The target is a CoA-binding domain-containing protein from Pichia.

Target sequence, possibly a single domain: MFFAPGRKYAVLGASTNRGKFGNKILRWYINHKLPVKPINPSAEEVEGVKAYPTLNKYIEDLSISDEPIGVSVVTPPQVSFEMFKEVLEKRNADKIASIWFQPGSFDSKVVKYVIEKLGVSKDSVISNNDCILVSGEGKLRDEI

Starting minibinder: VRTSELSPEELLRLFVEWAEKNYPERMAGGLKGLSKKEIYALWIEFRIIRDASDEFKPPEDYDQ

All structures and binding effects described here are inferred by computation, and none has been measured.

The first candidate carries E45N, which shortens a glutamate in binder helix 2 that rests against target Pro103. It is predicted to bind far more weakly than the starting design, which is kept. The variant cannot be placed reliably on the target. Glutamate's reach or charge may matter here, although the proline contact alone does not explain so large a loss.

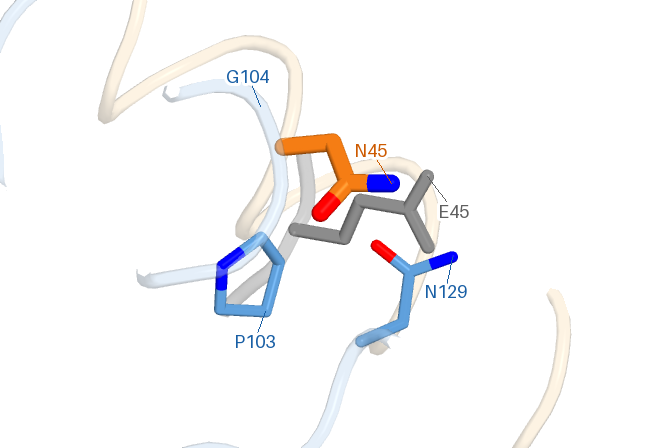
E45N beside target Pro103, Gly104 and Asn129, with the old side chain gray, the new one orange and target residues blue. Only one of the repeated predictions is pictured each time, with dashes for its possible hydrogen bonds; the discussion ignores those that don't recur across predictions.

I48Q/P59R alters two helices. Binder Ile48, in helix 2, lies against target Phe21, Val74 and Pro103, while Pro59, in helix 3, meets target Glu82. The pair is expected to enhance affinity and gives the best design so far. Gln48 keeps the Phe21 contact and hydrogen-bonds to target Gln102, and Arg59 grazes target Glu82 and Glu86. Binder Ala52 gains target Thr75, while binder Tyr40 loosens from target Val134. Either the hydrogen bond or a positive charge near the acidic side chains could be responsible.

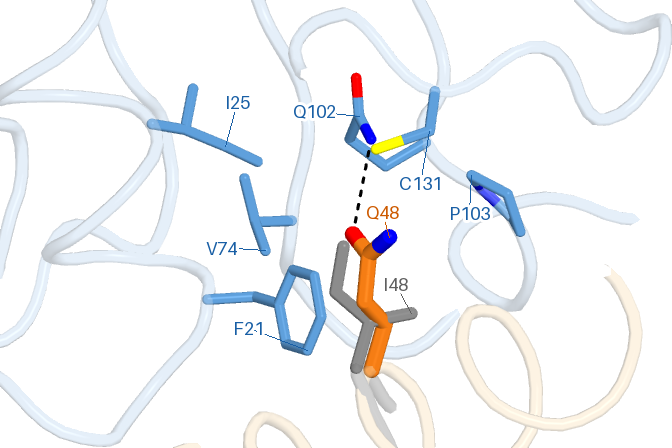
I48Q among target Phe21, Val74, Gln102 and Pro103.

E55Q/D63Q neutralizes two binder acids. Glu55, in helix 2, hydrogen-bonds to target Ser15 and Asn40 and forms a salt bridge with Lys20; Asp63, in helix 3, only brushes target Gln78. Predicted binding is much weaker, and neither mutation is retained. Gln55 gives up its polar partners and lies against target Pro76, while binder Ile49, Ala52 and Pro58 lose contacts. An amide cannot sustain the salt bridge, which may have helped hold the binder in register.

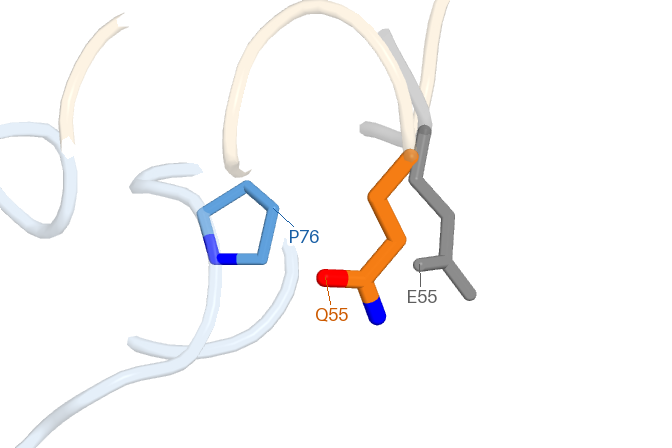
E55Q near target Pro76, with the old binder laid onto the new pose.

The next candidate is D51L/R59Y. Binder Asp51, in helix 2, touches target Lys20 and hydrogen-bonds to the backbone of Phe21, and binder Arg59 sits at the edge of target Glu82 and Glu86. The change is expected to reduce affinity greatly and is set aside. No dependable bound structure emerges. Leucine's side chain cannot accept a hydrogen bond and tyrosine lacks arginine's charge, so either could contribute.

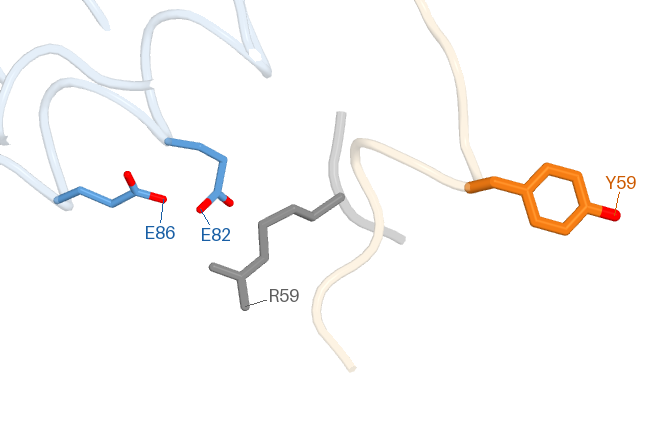
R59Y near target Glu82 and Glu86, with the variant laid onto the earlier design's pose.

D54N/P58L replaces a helix 2 aspartate that skims target Lys20 and a loop proline seated on target Gln78 and Val79. This candidate is predicted to bind more weakly and is dropped. Asn54 stays marginal, and Leu58 keeps the proline's partners while adding target Glu82, but binder Tyr62 loses target Gln78 and Phe81. Proline's rigid ring may help position the following helix.

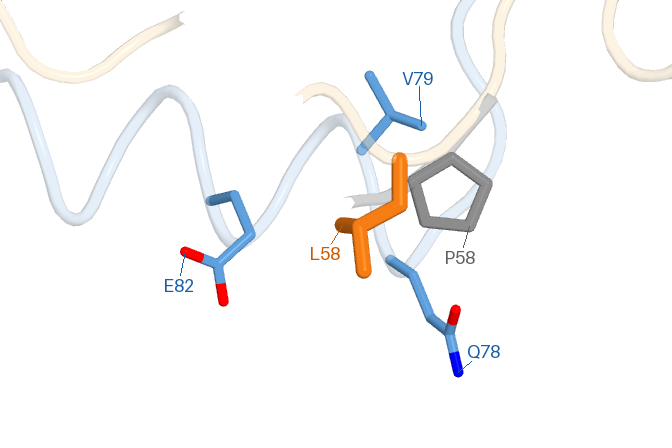
P58L beside target Gln78, Val79 and Glu82.

F56Q changes the binder loop phenylalanine that nestles among target Gly13, Pro41 and Thr75. It is expected to reduce affinity sharply, so Phe56 stays. The model finds no trustworthy arrangement for the complex. A flexible, polar amide is probably a poor substitute for a flat ring fitted against glycine and proline.

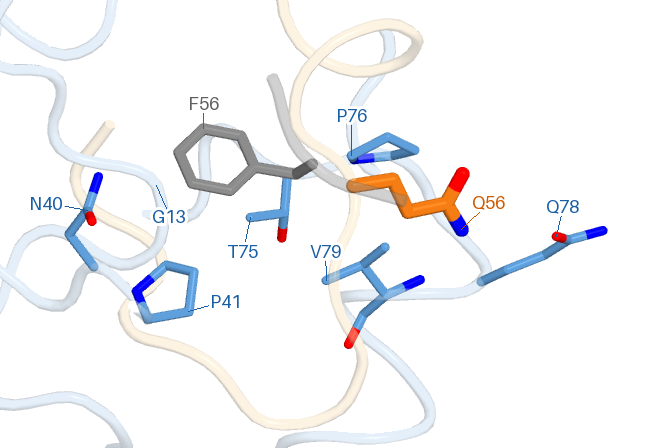
F56Q, overlaid on the earlier design's pose, among target Gly13, Asn40, Pro41 and Thr75.

I49P/F56L puts leucine at that same site and proline in place of binder Ile49, which covers target Gly104 from helix 2. The candidate is predicted to bind far more weakly and is discarded. Its position on the target is unresolved. Proline lacks the backbone NH that a helix uses for hydrogen bonding, and leucine may fill the ring's site poorly, but this pair cannot separate the effects.

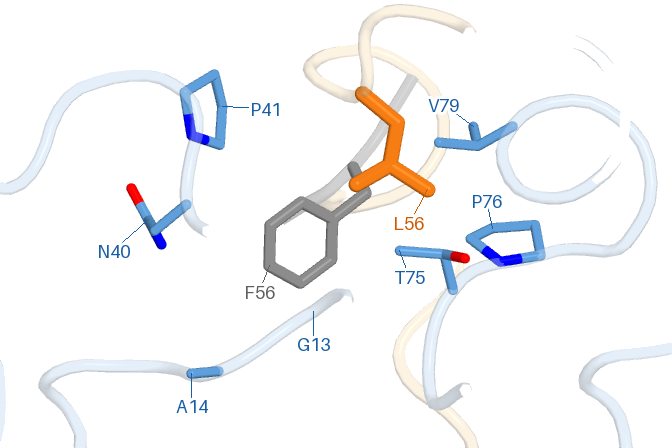
F56L, overlaid on the earlier design's pose, near target Gly13, Pro41 and Thr75.

In E25D/Y40L, the binder's loop residue Glu25 has no lasting target contact, and its helix 2 residue Tyr40 only grazes target Val134. The candidate is predicted to bind more tightly and becomes the best design so far. Neither new side chain engages the target steadily, and binder Tyr62 loses target Phe81. The contacts do not explain the gain.

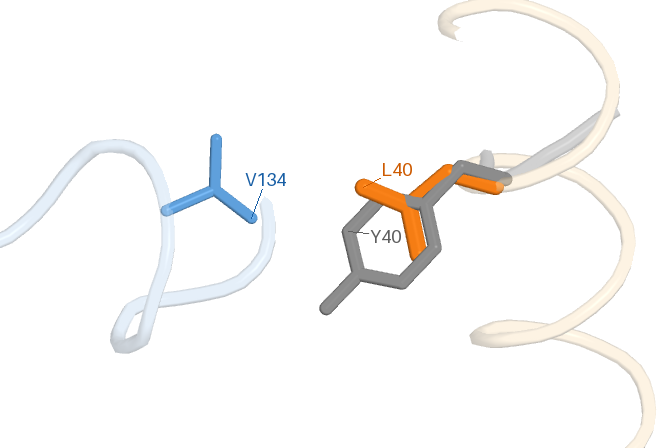
Y40L near target Val134.

Q48I restores the original isoleucine in helix 2, where binder Gln48 touches target Phe21 and hydrogen-bonds to Gln102. The reversal is expected to enhance affinity and is carried forward with E25D, Y40L and P59R. Ile48 lies against target Phe21 and Pro103, and polar links appear elsewhere: binder Glu45 hydrogen-bonds to target Asn129, binder Arg47 to the backbone of target Gly19, and binder Asp54 forms a salt bridge with target Lys20. A branched hydrocarbon may seat the helix better on this nonpolar patch. The result also suggests that P59R supplied the earlier gain from I48Q/P59R.

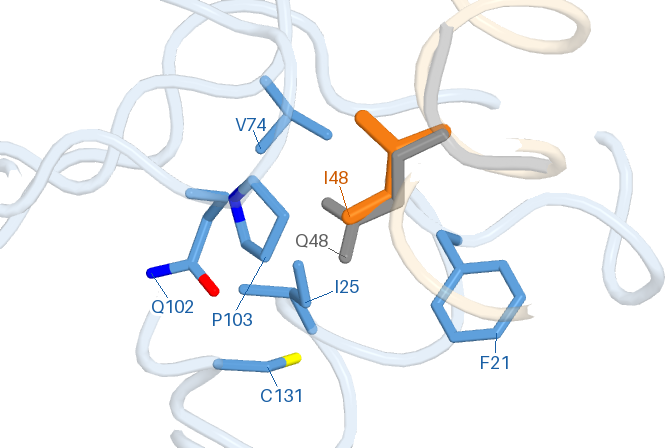
Q48I among target Phe21, Val74, Gln102 and Pro103.

E55R/F56M reverses the charge of binder Glu55, partner to target Ser15, Asn40 and Lys20, and replaces the neighboring ring that sits on target Gly13, Pro41 and Thr75. Predicted affinity falls steeply, and the pair is not kept. No binding mode can be assigned with confidence. Arginine may be repelled by Lys20, and methionine lacks the ring's rigid shape.

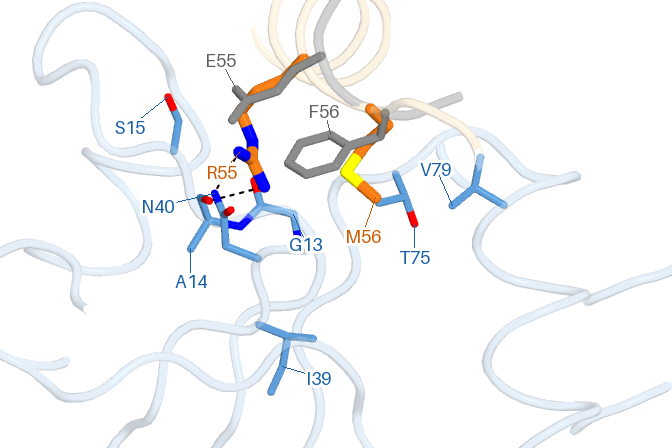
E55R/F56M near target Gly13, Ser15, Asn40 and Thr75.

F56L now comes alone, exchanging the ring that meets target Gly13, Pro41 and Thr75 for a smaller aliphatic group. It is predicted to bind much more weakly than the best design so far, which stands. The bound geometry is again uncertain. Here the loss belongs to position 56 alone, and it implies that hydrophobicity is insufficient without phenylalanine's size or flatness.

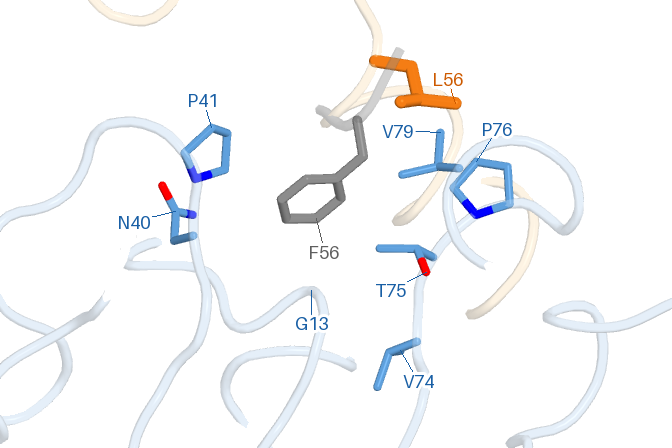
F56L, overlaid on the earlier design's pose, with target Gly13, Pro41, Val74 and Thr75.

D51N/F56A removes the charge from binder Asp51, which adjoins target Lys20 and bonds to the Phe21 backbone, and strips away the ring that contacts target Gly13, Pro41 and Thr75. The pair is expected to reduce affinity greatly and is rejected. Modelling yields no reliable complex. Alanine probably leaves the ring's site empty, and the known sensitivity of that position in the predictions makes Asn51 hard to judge.

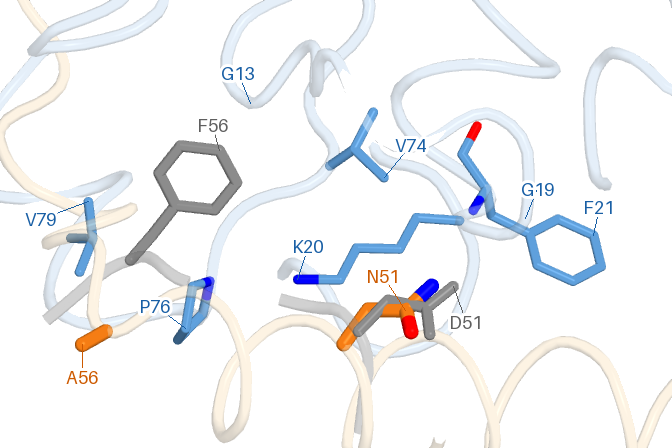
D51N/F56A, overlaid on the earlier design's pose, near target Gly13, Lys20, Phe21 and Pro76.

D51E/F56Y enlarges the same two binder residues, adding a methylene to the acid beside target Lys20 and Phe21 and a hydroxyl to the ring beside target Pro41. This candidate is predicted to bind far more weakly and is not adopted. Glu51 preserves the aspartate's contacts. Tyr56 keeps the ring's partners, adds target Pro76, and hydrogen-bonds to target Asn40 and the backbones of Ala14 and Ile39. However, binder Arg47, Asp54 and Arg59 lose polar links to target Gly19, Lys20 and Glu82, respectively. Accommodating the longer side chains may shift the binder, so that local gains cost interactions elsewhere.

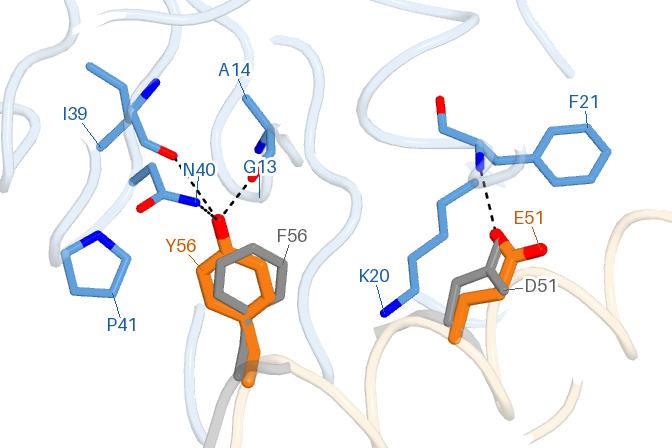
D51E/F56Y with target Ala14, Lys20, Phe21, Ile39 and Asn40.

Y23F/A52V alters a binder loop tyrosine that just reaches target Asn129 and a helix 2 alanine tucked against target Thr75 and Pro76. It is expected to reduce affinity severely, and both original residues stay. The variant has no well-defined placement. Valine's branched side chain may crowd a close approach between the proteins, although the missing tyrosine hydroxyl could also matter.

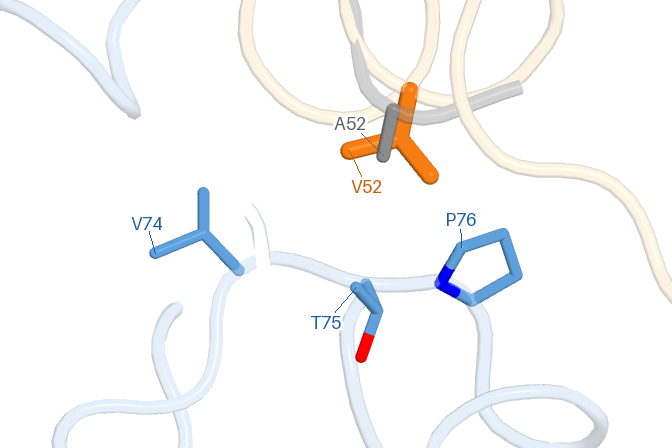
A52V beside target Val74, Thr75 and Pro76.

I44L/F56W changes binder Ile44, which spans target Phe21 and Cys131 from helix 2, along with the loop ring on target Gly13, Pro41 and Thr75. Binding is predicted to be much weaker, and the candidate is set aside. Leu44 retains only Phe21. Trp56 adds target Pro76 and a hydrogen bond to the Gly13 backbone, but binder Glu55 loses its links to target Lys20 and Asn40, and binder Arg47 its bond to target Gly19. As with tyrosine, the larger ring may displace other parts of the interface.

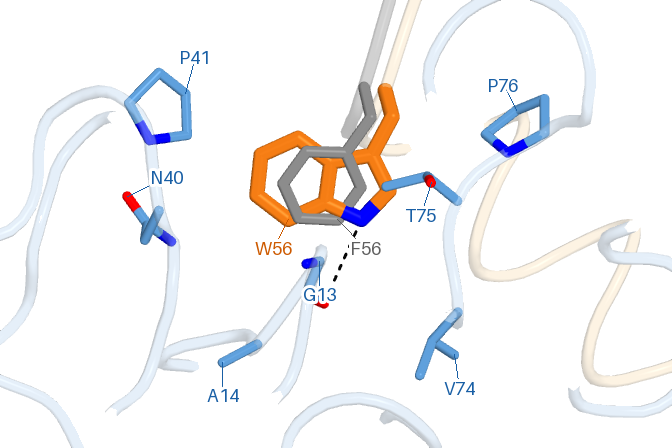
F56W among target Gly13, Pro41, Thr75 and Pro76.

P58S/E60Y replaces the loop proline resting on target Gln78 and Val79 and a helix 3 glutamate with no persistent target partner. The pair is expected to reduce affinity greatly and goes no further. Its bound orientation cannot be established. Serine offers less nonpolar surface and more backbone freedom, consistent with a shaping role for Pro58, though Tyr60 may share responsibility.

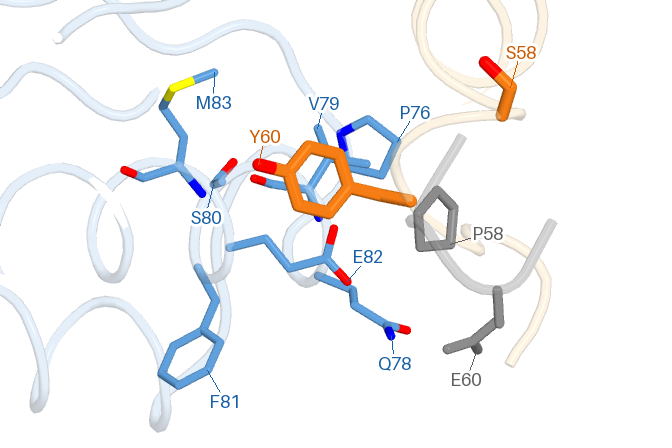
P58S/E60Y, overlaid on the earlier design's pose, near target Gln78, Val79 and Glu82.

I49L/A52G modifies helix 2 where binder Ile49 meets target Gly104 and binder Ala52 meets target Thr75 and Pro76. The candidate is predicted to bind far more weakly and is dropped. Leu49 reaches both Gly104 and Pro76, whereas Gly52 hardly contacts Pro76. Binder Trp43, Ile44 and Glu45 gain contacts, but Ile48 leaves target Phe21 and Pro103, and Glu45 loses its bond to target Asn129. The helix appears to settle differently, perhaps because glycine removes a supporting methyl group and favors helices less than alanine does.

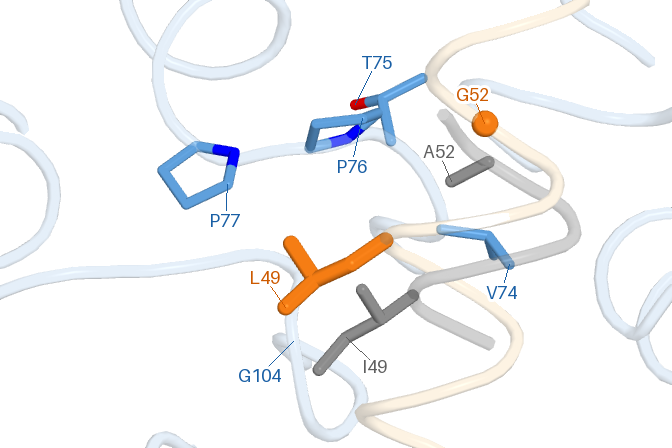
I49L/A52G beside target Thr75, Pro76 and Gly104.

E45H/K57L replaces the helix 2 glutamate that touches target Pro103 and bonds to Asn129, together with a loop lysine that skims target Val79. Expected affinity drops sharply, so neither mutation is kept. His45 holds Pro103 without the hydrogen bond, and Leu57 lies on target Pro76 and Gln78. Binder Pro58 loses Gln78, and the polar links from binder Arg47 and Asp54 disappear. Together with E45N, this suggests a preference for glutamate at position 45, although Leu57 may also cost something.

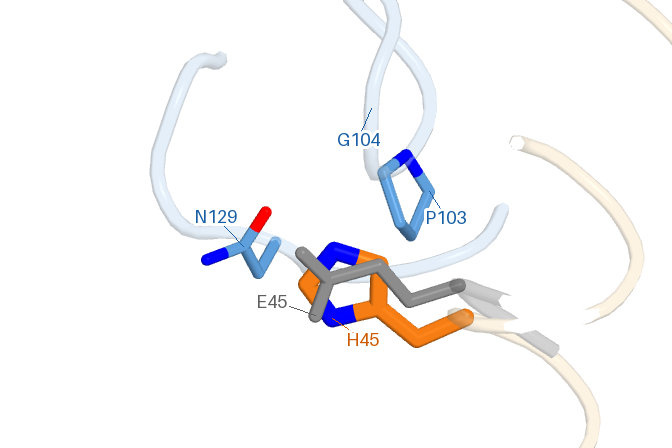
E45H near target Pro103, Gly104 and Asn129.

K57F puts an aromatic ring in place of that loop lysine, with its glancing contact to target Val79. It is predicted to bind more weakly, and Lys57 remains. Phe57 spreads over target Pro76, Gln78 and Val79, but binder Pro58 loses the latter two, and binder Asp54 loses its salt bridge to target Lys20. Like leucine, the ring seems to compete with the neighboring proline for the same surface.

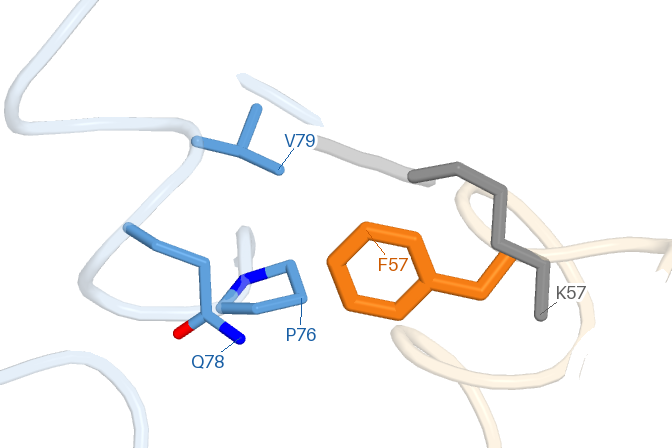
K57F against target Pro76, Gln78 and Val79.

The best design overall carries E25D/Y40L/P59R. Its interface is modelled with confidence, and it is predicted to bind far more tightly than the starting design.

Final sequence: VRTSELSPEELLRLFVEWAEKNYPDRMAGGLKGLSKKEILALWIEFRIIRDASDEFKPREDYDQ

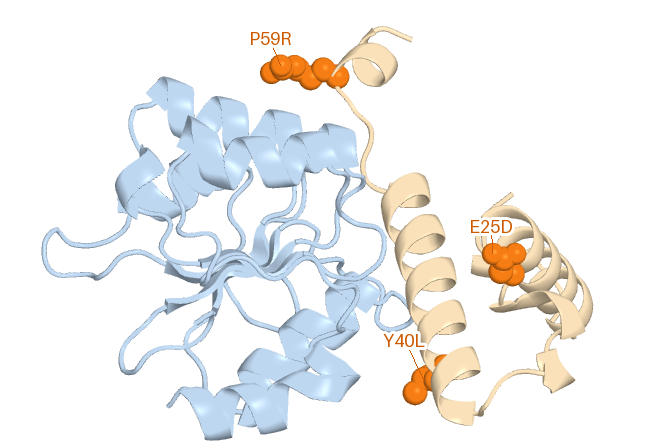
The whole final complex, with the target pale blue, the binder pale orange and side chains that differ from the start as orange spheres.

For this target, the predictions favor a closely seated helix followed by a precisely fitted loop. On the helix, binder Ile44, Ile48 and Ile49 supply branched nonpolar side chains for target Phe21, Cys131, Pro103 and Gly104, while a small alanine at position 52 fits against target Thr75 and Pro76. Polar groups surround this patch: binder Glu45 reaches target Asn129, binder Arg47 bonds to the target backbone, and the binder acids Asp51, Asp54 and Glu55 gather around target Lys20. Beyond the helix, the favored binder residues are phenylalanine at 56, proline at 58 and probably arginine at 59, facing target Glu82 and Glu86.

The predictions argue most consistently against replacing Phe56, since every candidate with a smaller, larger or more polar residue there fares much worse. They also disfavor shortening Glu45 to asparagine and placing a bulky hydrophobic group at 57. Less certainly, because the mutations come in pairs, they warn against neutralizing the acids near Lys20, resizing Ala52 or putting proline into helix 2. An added contact is best avoided when it comes at the expense of the packing and polar links already in place.